# Designing a minibinder for an S4 domain-containing protein

The target is an RNA-binding S4 domain-containing protein from a Rhodobiaceae bacterium.

Target sequence: MLTTTDALAETISAQRVDLWLWHARFAPTRTRASAFVREGRVRINKVKAKRASALVRIGDVITFASPRDVRVIRVEAISDRRLGAPAAAELYTEVGESIPQHN

Starting binder: EEEEIRKMMFEMSNLFIEYRSESKGKEGSKGALEKMRNYMQKFSSYVSSGDYEKAKSIYKDFKEFYEEAKEKLRQ

In silico complex, binder last:
Amino acid sequence: MLTTTDALAETISAQRVDLWLWHARFAPTRTRASAFVREGRVRINKVKAKRASALVRIGDVITFASPRDVRVIRVEAISDRRLGAPAAAELYTEVGESIPQHN
Amino acid sequence: EEEEIRKMMFEMSNLFIEYRSESKGKEGSKGALEKMRNYMQKFSSYVSSGDYEKAKSIYKDFKEFYEEAKEKLRQ
């Protein structure tokens, strides 16, 4: 039987948002994904992620402000690796319409 | 333990994205995808609350459903 605290249990089924963004190809490198988070371009469930290590879980809604647009996506799956473009697109579902960055 | 639970999560995720990719454009796949997502969310919820036995049960249910859904794609 796994011996855990509540805090540990909360992290087992989660992934750092910078890793997830990189795995899902929202950023070209892990370093760029981390930078996007630290620059305040990422919200998780409407709350701005203050650290690249902020956690996401299946079902969370991420708002990502790329240089071209603002995207609202729901996490459908969490991969243990960076995927090719077709597979990466399957990690999420676009929730609603893309919004131009900063109207 | 926790490593096994994380591996289950990653496995379910890999299977989900494979099915989603293979089923694109095929009618009937939307309901299957929704059910798989529901299983994975239940799994995650049980893990977050520390109920690993229920999480493992959901994982088994997911795997059974996944195999059934994949078989239908081959038809």
């Amino acid at each position: 039987m796994l011996t855990t605290t509540d805090a540990l249990a909360e992290t087992i089924s989660a992934q750092r948002v910078d890793l997830w963004l990189w795995h899902a190809r929202f950023a070209p490198t892990r370093t760029r994904a981390s930078a996007f988070v630290r620059e305040g371009r990422v919200r998780i469930n409407k709350v701005k992620a203050k650290r690249a290590s902020a956690l996401v879980r299946i079902g969370d809604v991420i708002t990502f402000a790329s240089p071209r647009d603002v995207r609202v996506i729901r996490v459908e799956a969490i991969s243990d690796r960076r995927l090719g473009a077709p597979a990466a697109a399957e990690l999420y579902t676009e929730v609603g319409e893309s919004i131009p960055q900063h109207n | 333990e926790e490593e096994e639970i994380r591996k289950m999560m990653f496995e379910m995720s890999n299977l989900f994205i494979e099915y989603r990719s293979e089923s694109k454009g095929k009618e009937g796949s939307k309901g299957a995808l929704e059910k798989m997502r529901n299983y994975m969310q239940k799994f995650s919820s049980y893990v977050s609350s520390g109920d690993y036995e229920k999480a493992k049960s959901i994982y088994k249910d997911f795997k059974e459903f996944y195999e059934e859904a994949k078989e239908k794609l081959r038809q």

All structures and binding outcomes described here are computational predictions, and none has been measured.

## Helix 1 and its neighbours

Design 1 introduces M9→H and F16→N into the starting binder, which serves as the parent until a design outranks it. In helix 1, M9 rests against target S13 and I78, and F16 against target E76. The design ranks far worse. H9 keeps target S13 but loses I78, while N16 trades packing for a hydrogen bond to the E76 backbone. Polar groups probably compensate poorly for the lost nonpolar surface, though either mutation could be responsible.

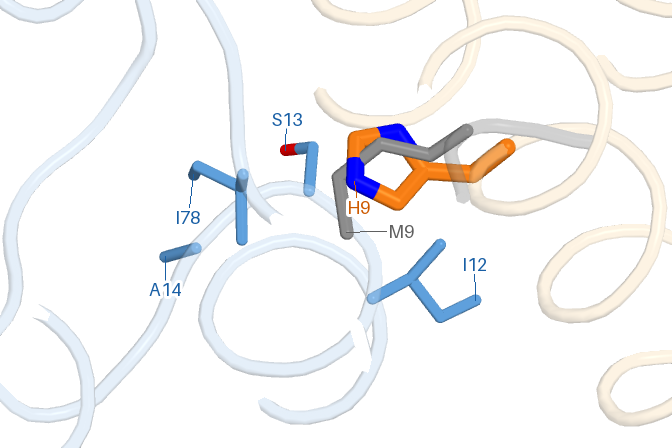
M9→H is shown with the old side chain in gray, the new one in orange, and target I12, S13, A14 and I78 in blue. Dashes in these pictures mark polar contacts in a single prediction; the description keeps to bonds found in a majority of the models.

Design 2 combines R20→L and R37→Y. R20, in helix 1, forms a salt bridge with target E90 and hydrogen bonds to T93 and the backbone of E90 and Y92. R37, in helix 2, pairs with target E76 near the like-charged R74. The result ranks far worse, and the binder can no longer be placed reliably on the target. Neither replacement can form a salt bridge, so a polar anchor has probably been lost.

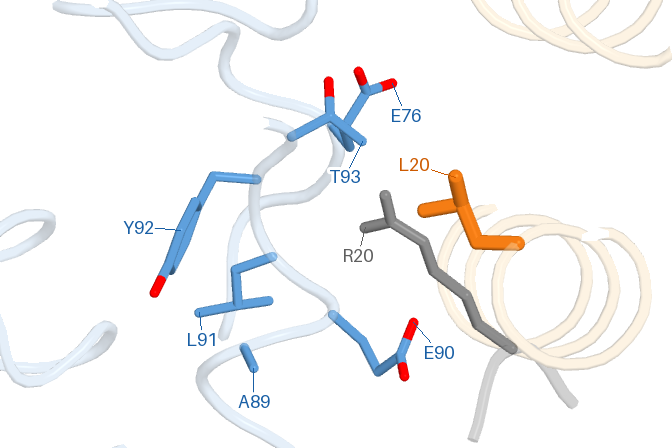
R20→L is shown near target E90, L91, Y92 and T93.

Design 3 makes S48→F in helix 2 and G50→Y in the following loop. S48 only grazes target A9, E10, S13 and R57, as G50 does target A9. This design ranks worse. F48 lies against target R57 and Y50 brushes target D6, but binder E2 loses target L8 and binder R6 loses target I12. The rings may shift the binder's seating for little return.

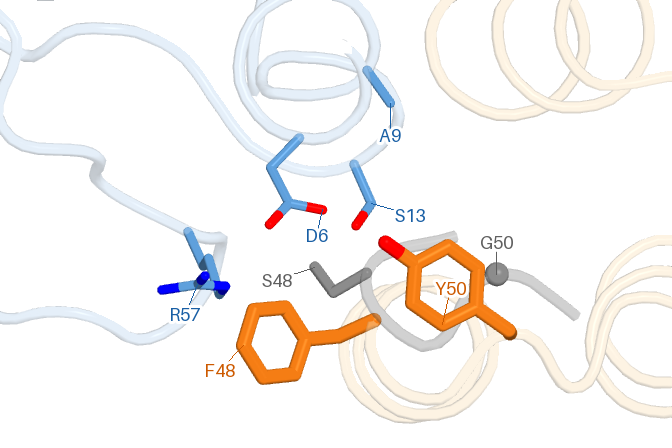
S48→F and G50→Y appear with target D6, A9, S13 and R57.

Design 4 carries F16→L and S21→E in helix 1, where F16 covers target E76 and S21 just reaches target E90. It ranks far worse than the parent. L16 scarcely meets E76, E21 brings negative charge beside E90, and binder R20 loses its hydrogen bonds to the target. Reduced packing, repulsion or both may unsettle that arginine.

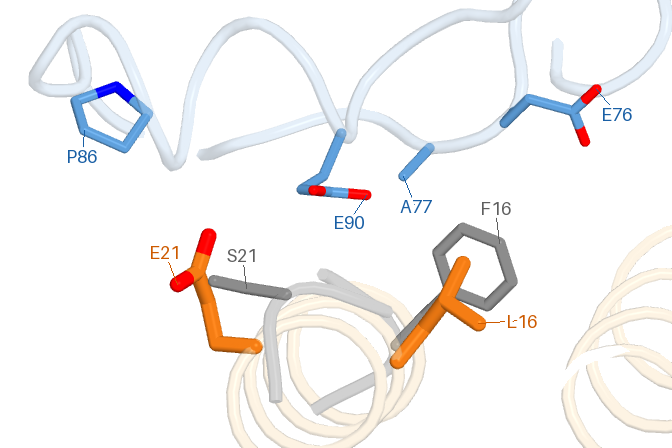
F16→L and S21→E are drawn with target E76, A77, P86 and E90.

Design 5 pairs F10→K in helix 1 with S44→D in helix 2. F10 lies across target I78, S79 and D80, and S44 hydrogen bonds to target S13. The pair ranks worse. K10 forms a salt bridge with D80 but leaves I78 and S79. D44 keeps the bond to target S13 and adds a salt bridge with target R57, while binder R6 loses its bonds to the target backbone. The new charge pairs apparently cannot repay these losses.

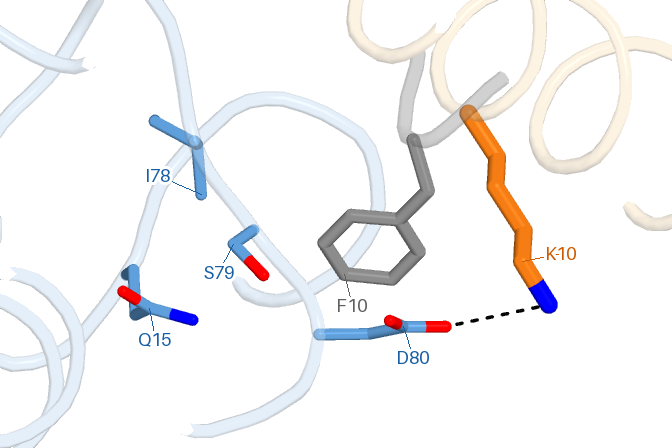
F10→K is shown beside target Q15, I78, S79 and D80.

## The ends of helix 1 and the rim of the interface

Design 6 makes R6→H and K24→F. R6, early in helix 1, leans on target I12 and hydrogen bonds to the backbone of T11, I12 and A14. K24, in the loop after the helix, forms a salt bridge with target E90. The ranking is worse. H6 retains only I12, and F24 finds no lasting partner. Shorter reach at position 6 and lost charge at 24 are both plausible causes.

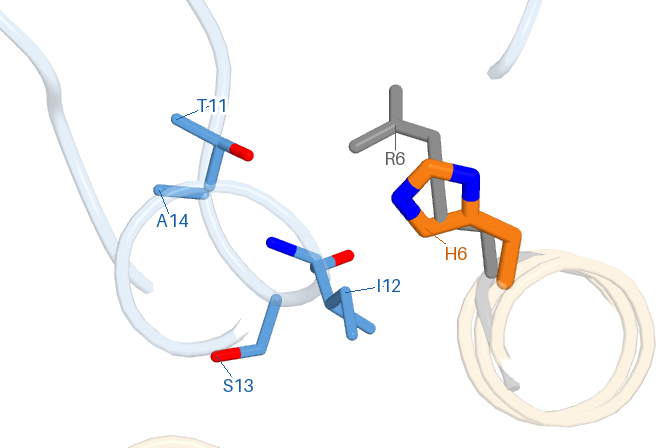
R6→H appears alongside target T11, I12, S13 and A14.

Design 7 shortens two helix 1 side chains through E2→S and I17→A. E2 touches target L8 and I12, while I17 sits against target E90 and L91. It ranks far worse. S2 keeps only I12, A17 hardly reaches the target, and binder S44 loses its bond to target S13. Lost packing is the likely cost.

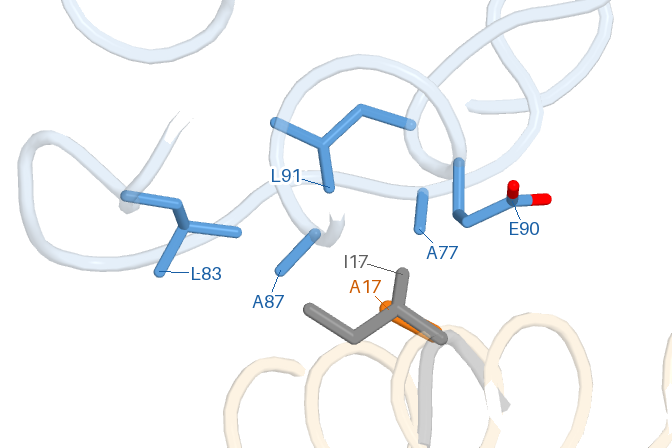
I17→A is shown with target A77, L83, A87, E90 and L91.

Design 8 introduces S21→M and S48→R, replacing serines that lightly touch target E90 and the patch around target R57, respectively. It ranks about level with the parent, and neither mutation is kept. M21 lies against target P86, A87 and E90. R48 forms a salt bridge with target E10 but also rests on the positive R57, where repulsion may offset the gains.

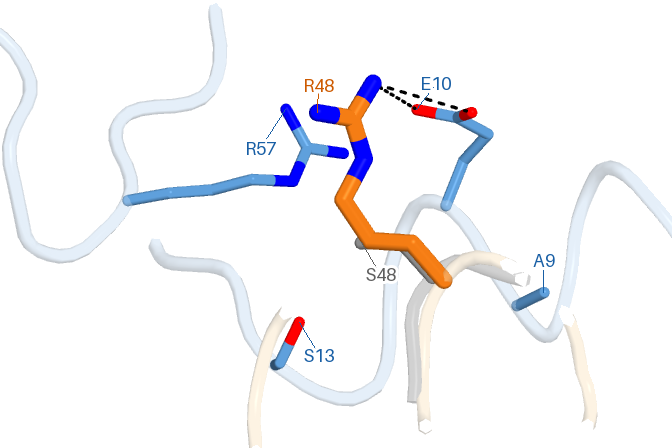
S48→R is drawn among target A9, E10, S13 and R57.

Design 9 combines E1→L, at a terminus with no stable target contact, and K24→L, at the lysine paired with target E90. This ranks worse. Neither leucine engages the target steadily. As in design 6, the missing salt bridge is a likely cause, although binder R6 also loses its bond to target A14.

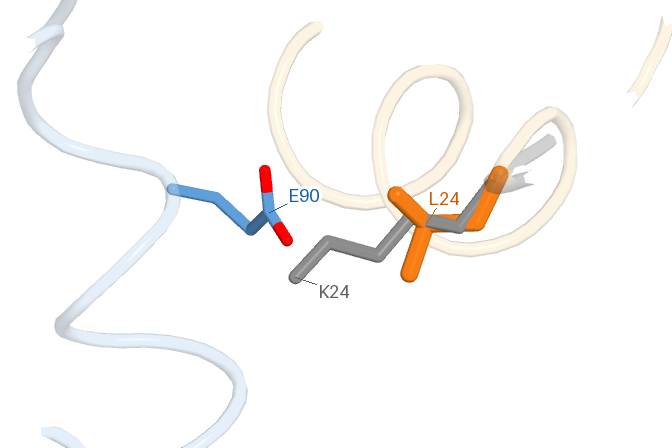
K24→L is shown with target E90.

## The surface around target I58 and I78

Design 10 makes M9→F and S44→D. M9 contacts target S13 and I78, and S44 hydrogen bonds to target S13. The design ranks better and becomes the parent. F9 keeps methionine's partners and also reaches target I58, whose backbone gains a hydrogen bond with binder Q41. D44 holds target S13 and pairs with target R57, while binder R6 again loses its backbone bonds. The ring plausibly fills the space between the target isoleucines. D44 also appeared in design 5, so it does not guarantee improvement, and its share here is unresolved.

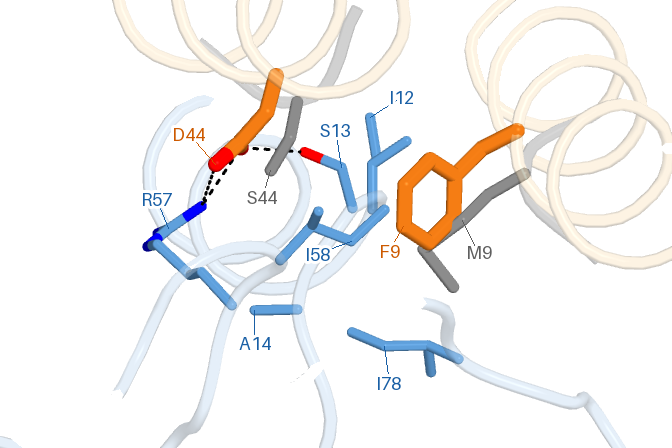
M9→F and S44→D appear with target S13, R57, I58 and I78.

Design 11 adds binder S13→N, midway along helix 1, and S48→R. In the parent, binder S13 hydrogen bonds to the backbone of target I78, and S48 to target R57. The combination ranks better, and both mutations pass into the new parent. N13 keeps the backbone bond while fitting against target A77 and I78. R48 lies on R57 despite their like charges, and binder R6 regains bonds to target T11 and I12. Since R48 brought no evident gain in design 8, N13 may matter more, but neither mutation is tested alone.

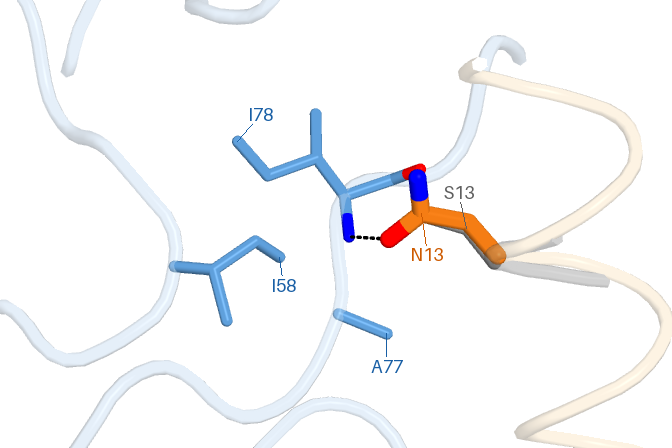
Binder S13→N is shown near target I58, A77 and I78.

Design 12 carries F9→L and S21→H. F9 spans target S13, I58 and I78, whereas S21 skims target E90. It ranks far worse. H21 settles against E90, but L9 loses both isoleucines and binder Q41 parts from I58. Leucine, although hydrophobic, seems too short to bridge this surface.

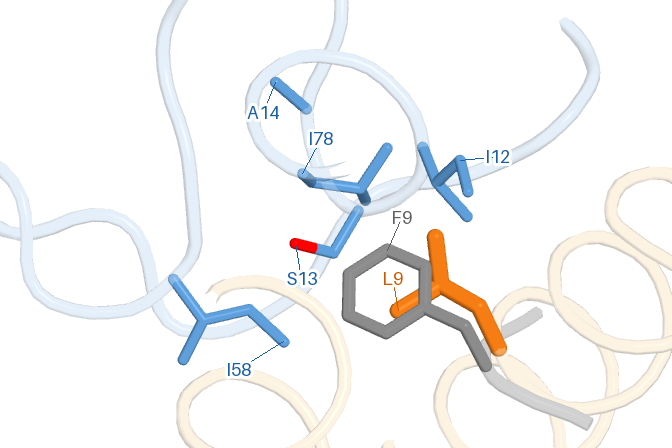
F9→L is drawn with target S13, I58 and I78.

## Around target E90

Design 13 enlarges neighbours on helix 1 with I17→F and S21→M. I17 contacts target A77, E90 and L91, and S21 lies at the edge of E90. The outcome is a far worse ranking. Yet F17 keeps those partners and adds target L83 and A87, while M21 meets target P86, A87 and E90. These contacts do not explain the fall. M21 was tolerated in design 8, so the ring, alone or beside methionine, may be too bulky.

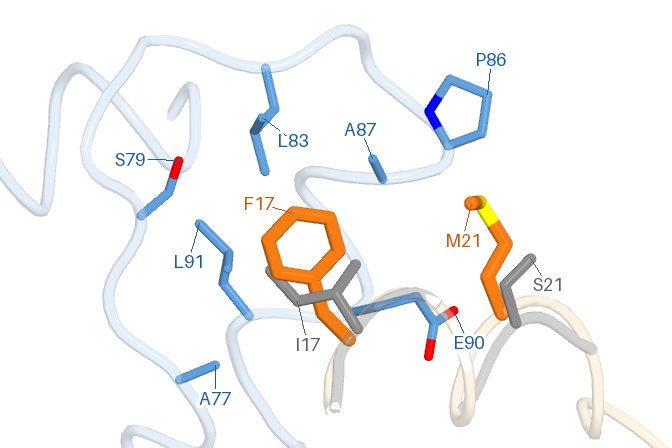
I17→F and S21→M appear with target A77, L83, P86, A87, E90 and L91.

Design 14 makes L15→Q, at a helix 1 position without a regular target partner, and K24→R, at the salt bridge to target E90. Its rank is essentially unchanged, and the parent stays. Q15 remains out of steady contact and R24 preserves the bridge, suggesting that either positive side chain serves.

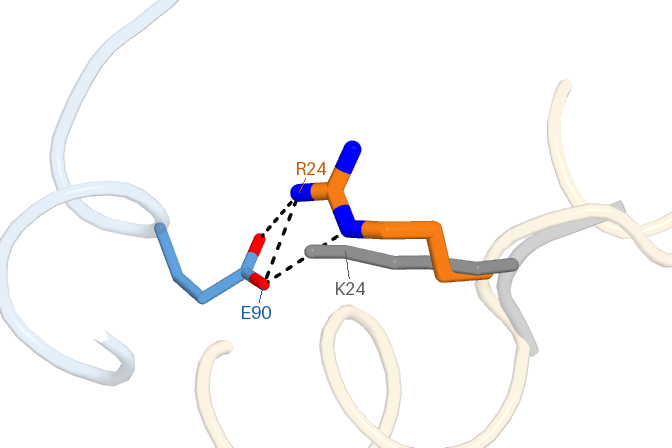
K24→R is shown beside target E90.

Design 15 combines N13→D and R20→A. N13 sits against target A77 and I78 and bonds to the I78 backbone, while R20 ties together target E90, Y92 and T93. It ranks far worse, and no dependable binding arrangement is predicted. Aspartate lacks asparagine's side-chain hydrogen bond donor, and alanine has neither the reach nor the charge of arginine. The parallel with design 2 points to R20 as an anchor, although each design carries a second mutation.

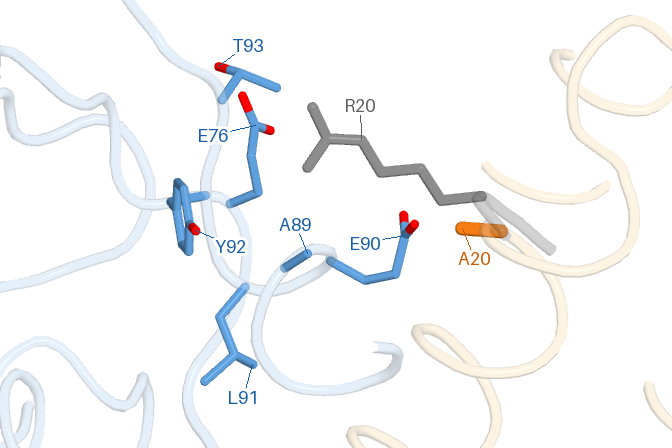
R20→A is drawn near target E90, L91, Y92 and T93.

Design 16 joins K24→R with G28→D in the same loop. K24 pairs with target E90, and G28 has no persistent target contact. It ranks about the same and is not carried forward. R24 maintains the salt bridge while D28 finds no stable target partner, which probably explains the tie.

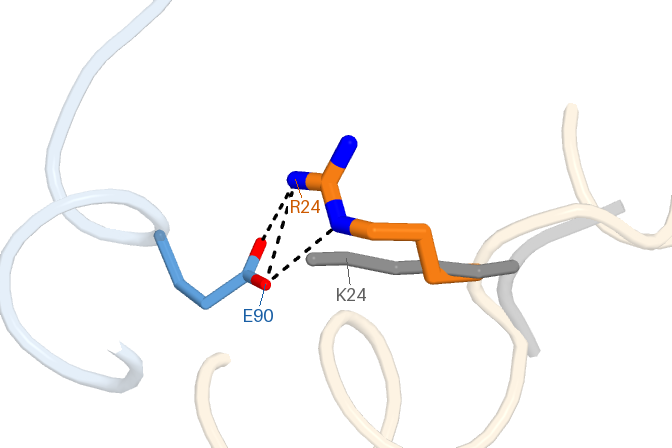
K24→R appears with target E90.

## Where helices 1 and 2 meet target I58

Design 17 makes F9→M and M40→A. F9 touches target S13, I58 and I78, and M40 meets I58 from helix 2. Against the parent it ranks far worse. M9 retains target S13 and I78 but misses I58, A40 only brushes I58, and binder Q41 loses its hold there too. Uncovering this hydrophobic target residue from both helices is the likely cause.

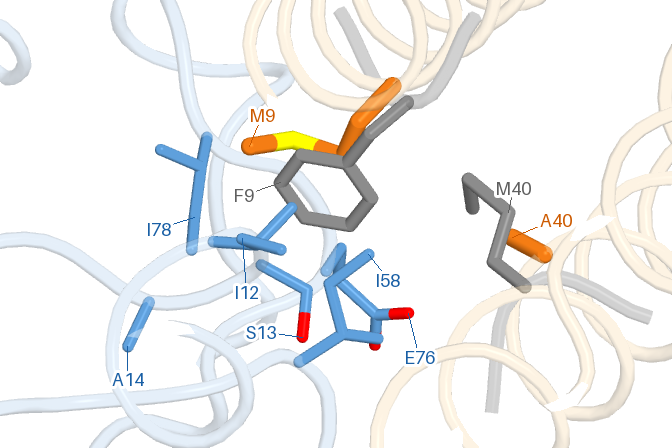
F9→M and M40→A are shown with target S13, I58, E76 and I78.

## The whole interface

Design 11 is the best overall. It carries M9→F, S13→N, S44→D and S48→R, ranks far better than the starting binder, and has a confidently predicted interface.

Final binder: EEEEIRKMFFEMNNLFIEYRSESKGKEGSKGALEKMRNYMQKFDSYVRSGDYEKAKSIYKDFKEFYEEAKEKLRQ

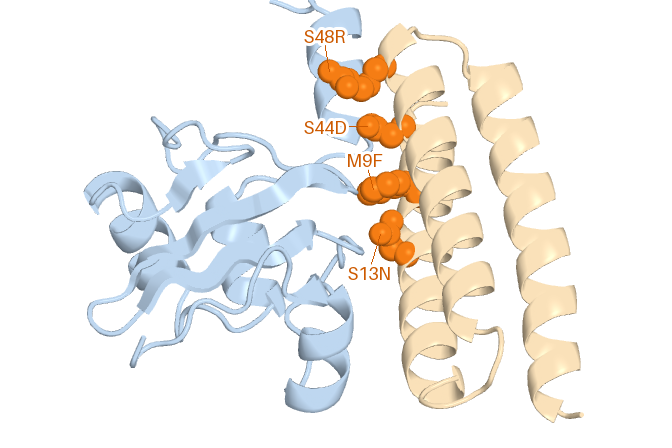
The final complex shows the target in pale blue and the binder in pale orange, with side chains that differ from the start as orange spheres.

The predictions favor a binder whose first helix combines close packing with polar anchors, although paired mutations make each position's role an inference. Phenylalanine suits position 9 between target I58 and I78, position 10 across target I78 to D80, and position 16 over target E76 and A77. Asparagine at 13 offers both packing and a bond to the target I78 backbone. At 17, the medium-sized isoleucine is favored over alanine or phenylalanine.

At the ends of this helix, the predictions favor R6 along the target backbone near I12, R20 at target E90, Y92 and T93, and lysine or arginine at 24 for target E90. Helix 2 supports them with M40 and Q41 on target I58, and D44 and R48 at target R57.

The changes predicted to be best avoided are shrinking the central hydrophobic side chains or making them polar, removing positive charge at 20 or 24, placing an acid beside target E90, and putting aromatic rings at 48 and 50 together.